Client: The target is the exodeoxyribonuclease 7 small subunit from Bacillales. The site mixes acidic, basic and greasy side chains across helices and an N-terminal loop. How does a nanobody cover the greasy parts without stranding a charge?

The target sequence is MDKIELLTDDQINALAFEQAIERLENIVDRLESGNVPLEIAIDLFQEGMKLAKRCHKKLENIELKIETLLEEDGEIIKKPFEYEELHKE

The starting nanobody is QVQLVESGGGLVQAGGSLRLSCAASGRSISTYDMGWFRQAPGKEREFVAAIRWIDGSTYYADSVKGRFTISRDNAKNTVYLQMNSLKPEDTAVYYCAALKVTLTDDFPEEYFDYWGQGTQVTVSS

Predicted structure:
């Protein structure tokens, strides 16, 4: 029997946010079970840290996108009297 | 909180074919490695096949290699086991199982997190 390769950096970076969260949860559950050889547990912990960083980055990007959309909506709503300017490209 | 339900078992003559299905519910299996195990009367449950979620890699017990094919359809939340060239020694209850994190390529059953109730396959000579 051989140790199976965990996710590569490229695979982690390609995950959707929901997939990364689910994988991270599964890794945490596995580590908490205590049923993992030490060498493999170290590798799982390192993968979990990379997944957490990926999730954090995705959340930051989502927050920035939401702030941009709210500023555009607010700017459009707050412009007085000249609605024609709201439609220029 | 994944529920697994196997189907497609039955009685078949040696040399025949069957396709087992494992329908998952409760959660998507798109991030789970999936496997099939079997238990013949009076014997311990043994690994049959597994498929990884991340790249679709497949693994088979030597006794079924070349005859059985595992596959998955994430859109249907379902895993399949195509069994060809069946032999009387393939007679067993077949179980579908889900694994959150695969550690080794021998797929010890104690690492699997969710199990189905099993479906009977009987191969007559």
């Amino acid at each position: 029997m051989d140790k199976i390769e965990l996710l590569t950096d490229d695979q982690i970076n390609a995950l959707a946010f929901e997939q990364a969260i689910e994988r991270l949860e599964n890794i945490v559950d596995r580590l908490e079970s205590g049923n993992v050889p030490l060498e493999i547990a170290i590798d799982l912990f390192q993968e979990g840290m990379k997944l957490a960083k990926r999730c954090h980055k995705k959340l930051e990007n989502i927050e920035l996108k939401i702030e941009t959309l709210l500023e555009e909506d607010g700017e459009i709503i707050k412009k007085p009297f000249e609605y024609e300017e709201l439609h220029k490209e | 909180q994944v529920q697994l339900v196997e189907s497609g078992g039955g009685l078949v003559q040696a040399g025949g074919s069957l396709r087992l299905s494992c329908a998952a519910s409760g959660r998507s299996i798109s991030t789970y490695d999936m496997g099939w195990f079997r238990q013949a009367p009076g014997k311990e449950r043994e690994f049959v096949a597994a498929i990884r979620w991340i790249d679709g890699s497949t693994y088979y017990a030597d006794s079924v290699k070349g005859r059985f094919t595992i596959s998955r359809d994430n859109a249907k939340n379902t895993v399949y086991l195509q069994m060809n060239s069946l032999k009387p020694e393939d007679t067993a209850v077949y179980y579908c199982a889900a694994l959150k994190v695969t550690l080794t390529d021998d797929f010890p059953e104690e690492y699997f997190d969710y199990w189905g109730q099993g479906t009977q396959v009987t191969v007559s000579s």

Consultant: Every structure and binding change here comes from prediction, with nothing measured at the bench. Nanobody numbering simply runs along the chain. Swaps are always in the binder, and each step is compared with the working design, the best so far.

Client: Take Y59→E, K100→R and L103→A. Y59 grazes target I4, K100 meets target N26 and D29, and L103 contacts target I4, V36 and I40. Is binding better or worse?

Consultant: Worse, by prediction. The pose shifts, R100 lacks the salt bridge to D29, and A103 only skims the target. Lost hydrophobic contact may contribute, but the swaps can't be separated.

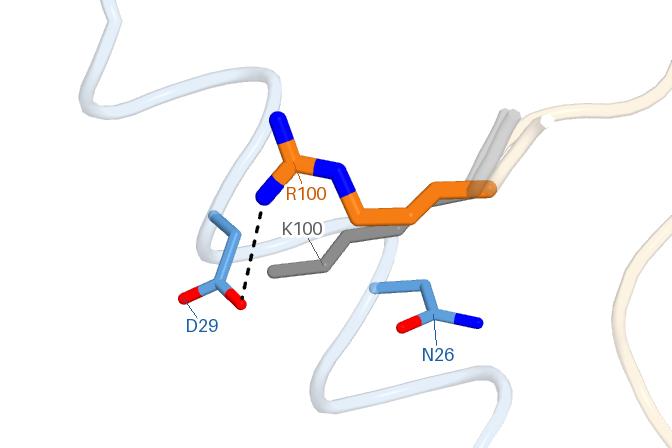
K100→R beside target N26 and D29, with the old side chain gray, the new one orange and target residues blue. Each close-up shows one of several predicted models, with close polar atoms joined by dashes; the text counts only contacts that most of the models share.

Client: Next come V101→I, T102→S and T104→P in CDR3. V101 lies against target N26, I27, R30 and L44, T102 touches target I4, and T104 brushes that loop. Is this variant worse?

Consultant: No, it's predicted to be better, and becomes the working design. I101 reaches I4, S102 makes a backbone hydrogen bond with target E5, and P104 rests against target K3 and I4. Together they probably hold the loop more snugly, with proline limiting CDR3's flexibility.

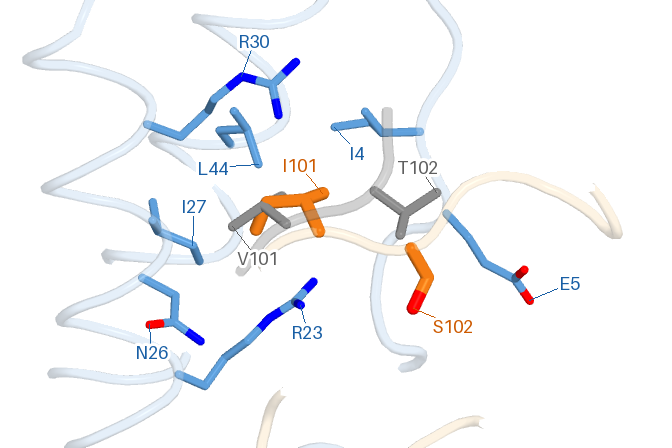
V101→I and T102→S among target I4, E5, R23, N26, I27, R30 and L44.

Client: With S102→D, L103→F and D105→E, would it hold more firmly? S102 bonds to target E5, L103 skims that loop, and D105 has no stable partner.

Consultant: No, far less firmly in the model. D102 gains a salt bridge to target R30, but the E5 backbone bond and P104's contacts vanish. Loosening the loop plausibly costs more than the charge pair returns.

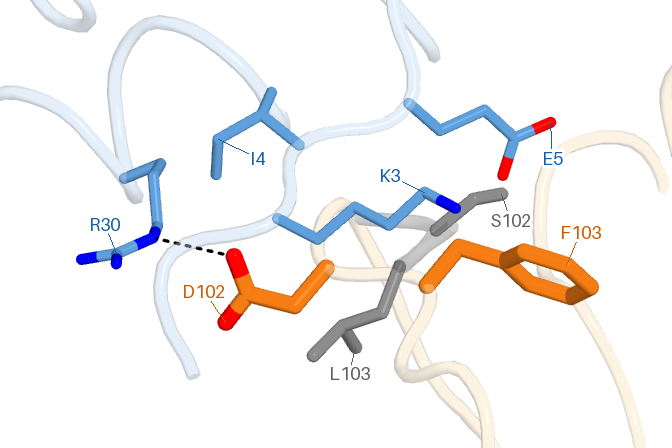
S102→D and L103→F near target K3, I4, E5 and R30, with the old binder overlaid on the new pose.

Client: Will Y32→L, K100→S and S102→T engage the target more strongly? Y32 hydrogen-bonds to target N26, K100 pairs with target D29, and S102 holds target E5.

Consultant: No, less strongly, as predicted. T102 keeps its bond, but the Y32 bond and K100 salt bridge go, and I101 and P104 lose some packing. Which loss matters is unclear.

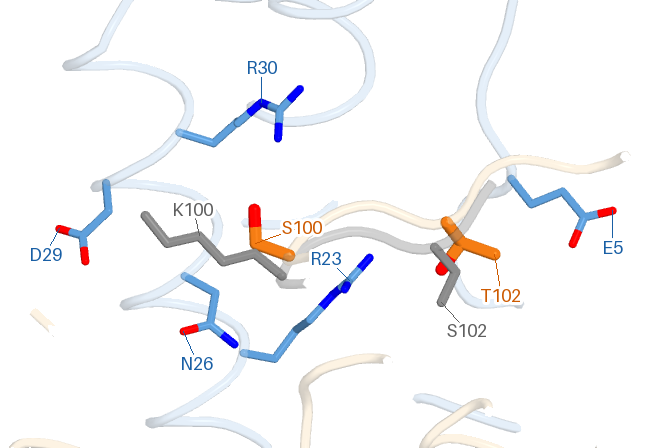
K100→S and S102→T with target E5, R23, N26, D29 and R30.

Client: Do S30→R, I54→L and S102→E improve recognition? S30 hydrogen-bonds to target E22, I54 touches target L7 and Q11, and S102 still holds target E5.

Consultant: No, predicted recognition worsens sharply, despite new salt bridges from binder R30 to E22 and from E102 to target R23. L54 loses L7, and E102 puts a long acid beside E5; either could be costly.

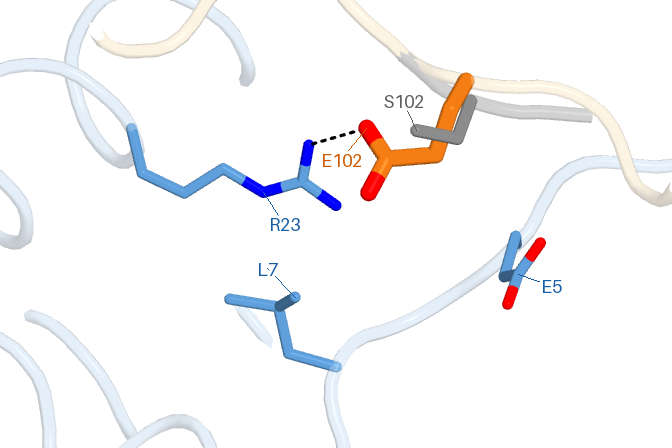
S102→E near target E5, L7 and R23.

Client: Tell me whether S102→K alone, at that backbone link to target E5, helps or hurts.

Consultant: It hurts predicted binding badly. Lysine might seem suited to a glutamate, but the backbone bond disappears, and I101 loses target I4. I infer that this position has little room for a long, charged side chain.

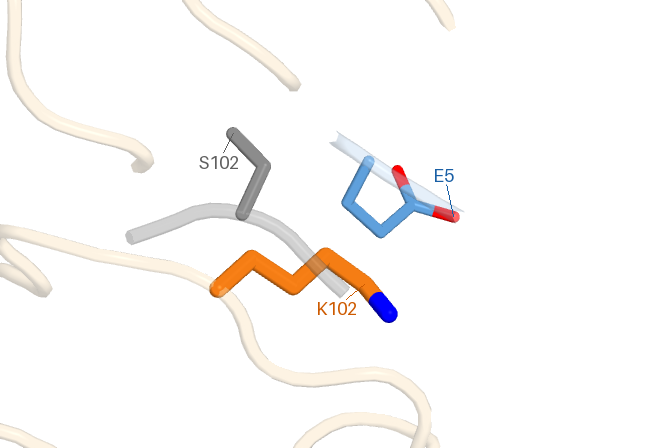
S102→K beside target E5.

Client: Y32, in CDR1, leans on target N26 and hydrogen-bonds to it. Is the Y32→M variant worse?

Consultant: No, the prediction is better, so M32 joins the working design. Methionine hardly reaches N26, so the tyrosine's bond appears dispensable. The contacts don't explain the gain.

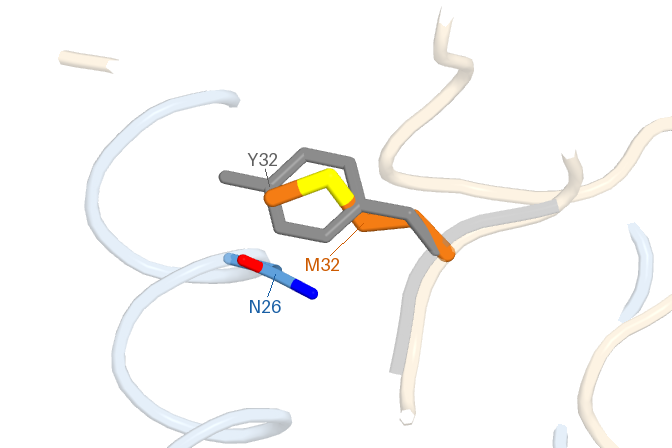
Y32→M beside target N26.

Client: R27 bonds to target N26 and D29, while W53 covers target L7 and L15. Would R27→K with W53→L give a firmer hold?

Consultant: No, the predicted hold is far weaker, and the binder can't be placed reliably. Lysine preserves the charge, so I suspect the loss of tryptophan's broad hydrophobic face, though the pair doesn't isolate it.

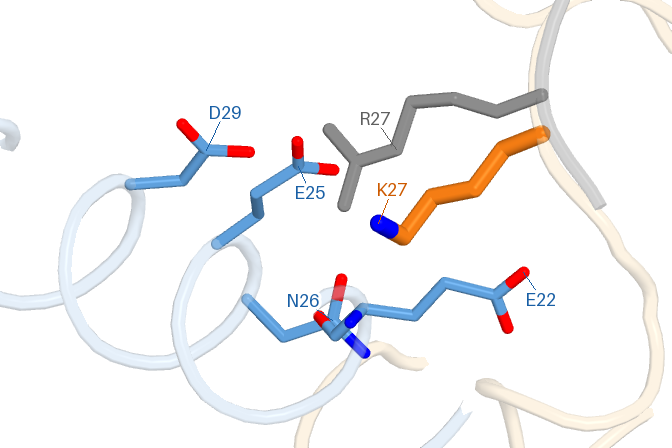
R27→K near target E22, E25, N26 and D29, with the variant overlaid on the earlier pose.

Client: T31 sits against target Q19 and E22 and hydrogen-bonds to target N26. Will T31→L engage more strongly?

Consultant: No, modelled binding weakens. Leucine adds contact with target R23 but loses the N26 bonds, while W53 slips off target L15 and I54 off target L7. A small hydroxyl side chain probably suits this polar helix face better.

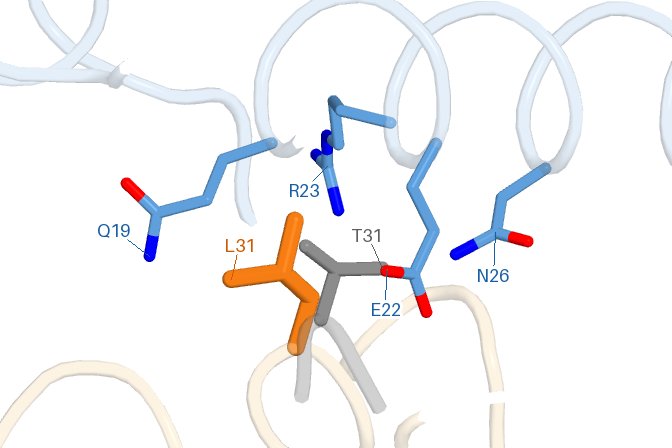
T31→L among target Q19, E22, R23 and N26.

Client: Does R27→S improve recognition? That arginine has a hydrogen bond to target N26 and a salt bridge to target D29.

Consultant: No, computed recognition worsens. Serine keeps no lasting contact, and neighbouring S30 and T31 lose hydrogen bonds too. Reaching this acidic stretch seems to take a long, positive side chain.

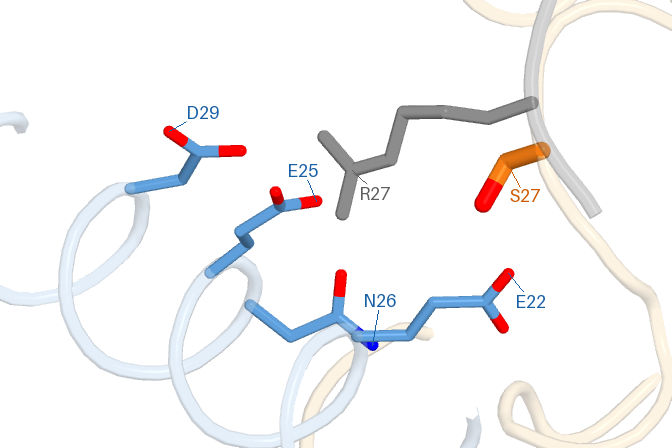
R27→S near target E22, E25, N26 and D29.

Client: Both R27 and K100 contact target N26 and pair with target D29. Does R27→K with K100→L leave binding better or worse?

Consultant: Better, by prediction, and both enter the working design. K27 keeps arginine's contacts. L100 gives up the salt bridge, lies against N26 and bonds through its backbone to target R23, which W53 now touches. Perhaps one positive partner is enough for D29. This also points to W53→L as the earlier problem.

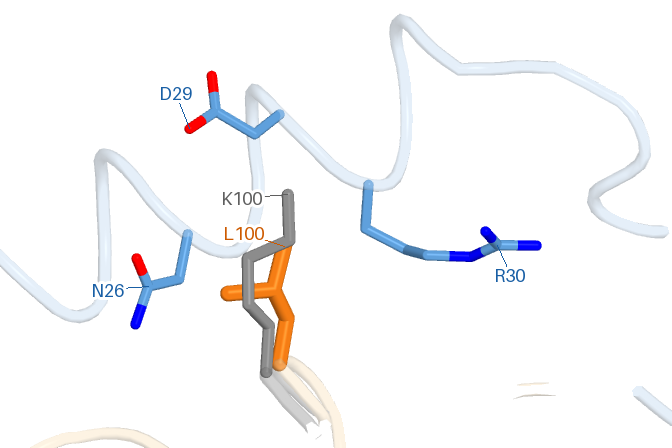
K100→L with target N26, D29 and R30.

Client: I54 contacts target L7 and Q11, and I101 nestles among target I4, I27, R30 and L44. Is the variant with I54→N and I101→V worse?

Consultant: Yes, far worse in the prediction. Polar N54 only brushes its partners, and the shorter V101 loses I27. Both swaps thin the hydrophobic contact, a likely reason for the drop.

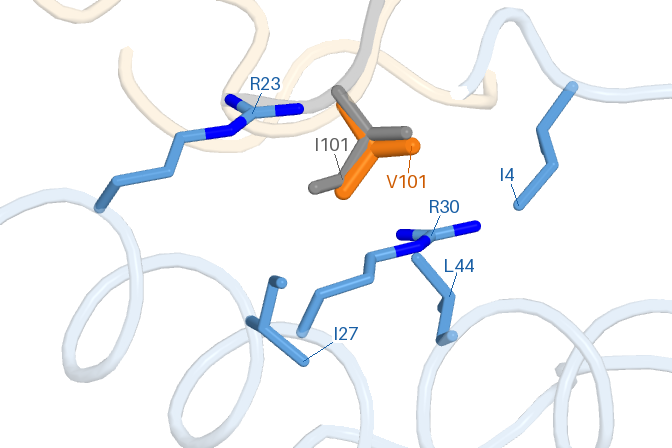
I101→V among target I4, R23, I27, R30 and L44.

Client: Would K27→E, T31→G and S102→T hold more firmly? K27 pairs with target D29, T31 meets target Q19, E22 and N26, and S102 bonds to target E5.

Consultant: No, much less firmly, the model suggests. E27 faces like charges at target E25 and D29, and G31 offers only backbone bonds, while T102 keeps its link. Repulsion and lost packing could both contribute.

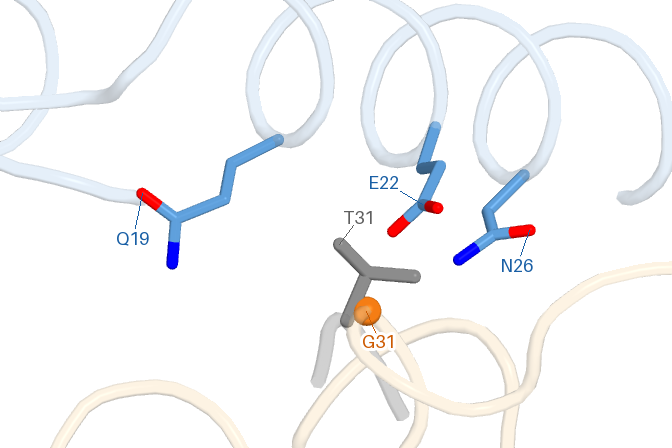
T31→G beside target Q19, E22 and N26.

Client: Will T31→R, I101→Q and Y111→L engage more strongly? T31 bonds to target N26, I101 sits between target I4, I27 and L44, and Y111 touches target M1 and bonds to its backbone.

Consultant: No, predicted binding falls steeply, leaving no trustworthy placement to inspect. A polar amide among greasy residues is one plausible cause, and arginine's bulk at 31 is another.

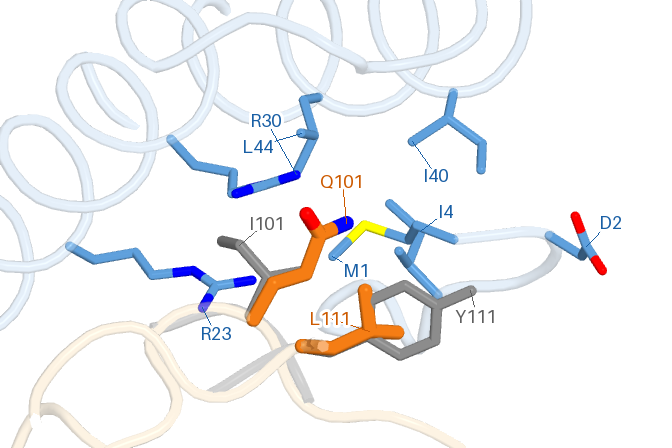
I101→Q and Y111→L near target M1, I4, R30 and L44, with the variant overlaid on the earlier pose.

Client: Do S30→D, T31→P and Y111→F improve recognition? S30's backbone bonds to target Q19, T31 bonds to target N26, and Y111 to target M1.

Consultant: No, modelled recognition is much worse. D30 bonds to Q19, but P31 and F111 lack hydroxyls and each loses a hydrogen bond. W53 and I54 also shed contacts, so the altered CDR1 may unsettle its neighbours.

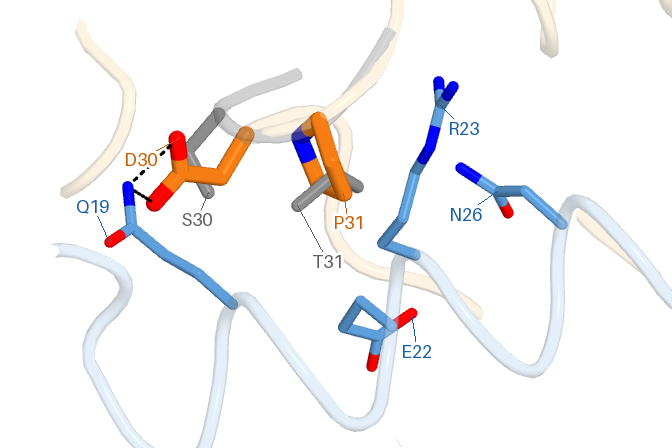
T31→P and S30→D among target Q19, E22, R23 and N26.

Client: Tell me how S30→G, S102→A and Y114→Q fare. S30 and S102 make backbone bonds to target Q19 and E5 respectively, and Y114 grazes target D29.

Consultant: Predicted binding is worse. A102 keeps the E5 bond, but G30 loses its bond and Q114 has no regular partner. T31 trades a bond to target N26 for one to target E22. Several small losses may add up.

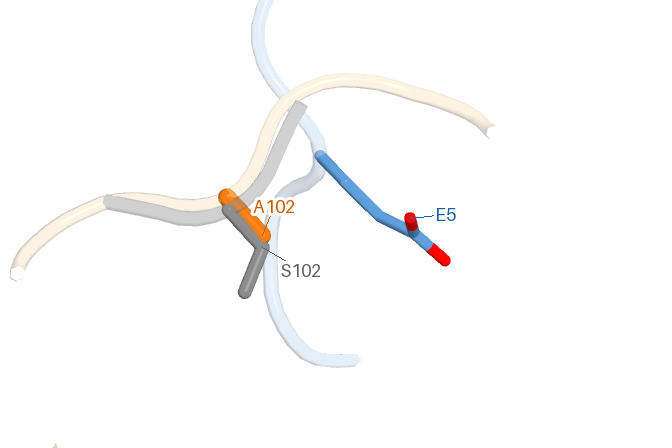
S102→A beside target E5.

Client: R52, in CDR2, forms a salt bridge with target E5. Is the R52→W variant worse?

Consultant: Yes, it's predicted to be worse. Tryptophan finds no consistent contact, so losing the charge pair is the likely cost.

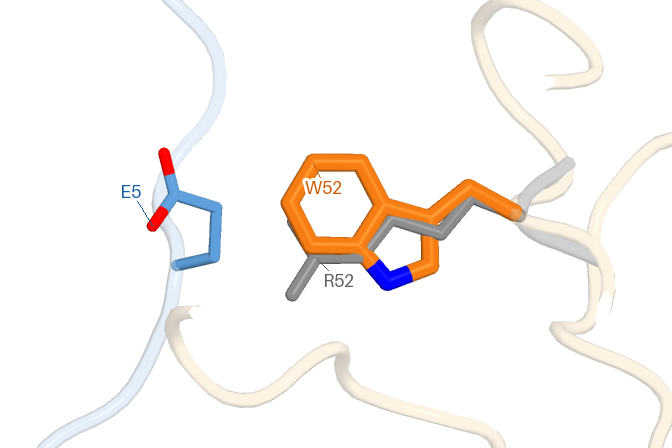
R52→W beside target E5.

Client: W53 spans target L7, L15 and R23, and P104 rests against target K3 and I4. Would W53→Y with P104→T hold more firmly?

Consultant: No, far less firmly by prediction, with no dependable docked arrangement. Tyrosine is smaller and more polar, and threonine is less rigid than proline. Either may matter, though both variants lacking W53 fare this way.

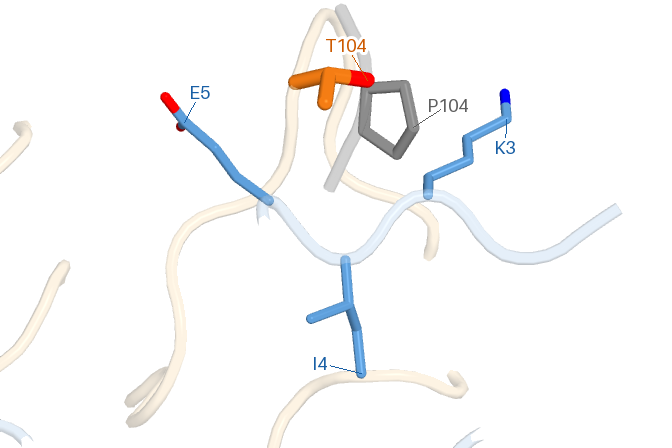
P104→T near target K3, I4 and E5, with the variant overlaid on the earlier pose.

Client: Which design comes out best overall?

Consultant: The one carrying R27→K, Y32→M, K100→L, V101→I, T102→S and T104→P. It's predicted to bind far better than the start, with a confidently modelled interface.

Its sequence is QVQLVESGGGLVQAGGSLRLSCAASGKSISTMDMGWFRQAPGKEREFVAAIRWIDGSTYYADSVKGRFTISRDNAKNTVYLQMNSLKPEDTAVYYCAALLISLPDDFPEEYFDYWGQGTQVTVSS

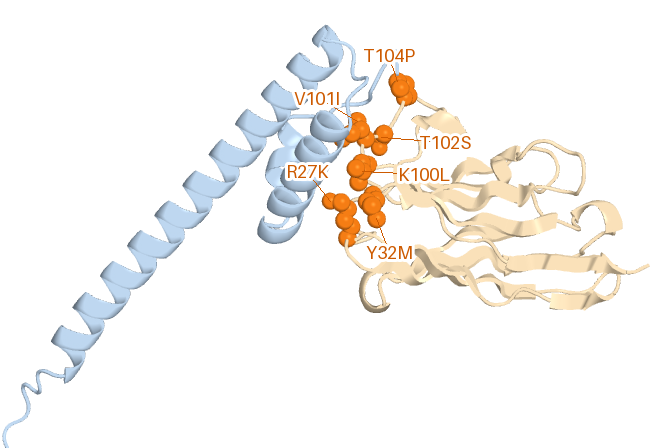
The final complex, with the target pale blue, the binder pale orange and side chains that differ from the start as orange spheres.

Client: So what does this target want from a binder?

Consultant: The predictions favor hydrophobic coverage edged by well-placed polar contacts. Binder I101 sits among target I4, I27 and L44, while W53 and I54 cover the patch around target L7. A small residue at 102 allows the backbone bond to target E5, with P104 against the same loop. That evidence comes mostly from combined swaps.

Single swaps support a long, positive side chain at 27 for target D29, arginine at 52 for target E5, threonine at 31 for target N26, and methionine over tyrosine at 32. Leucine serves at 100 alongside K27.

The predictions argue against long or charged residues at 102, an acid at 27, bulk at 31, and smaller or more polar residues at 53, 54 and 101. An extra salt bridge is no reason by itself to expect tighter binding.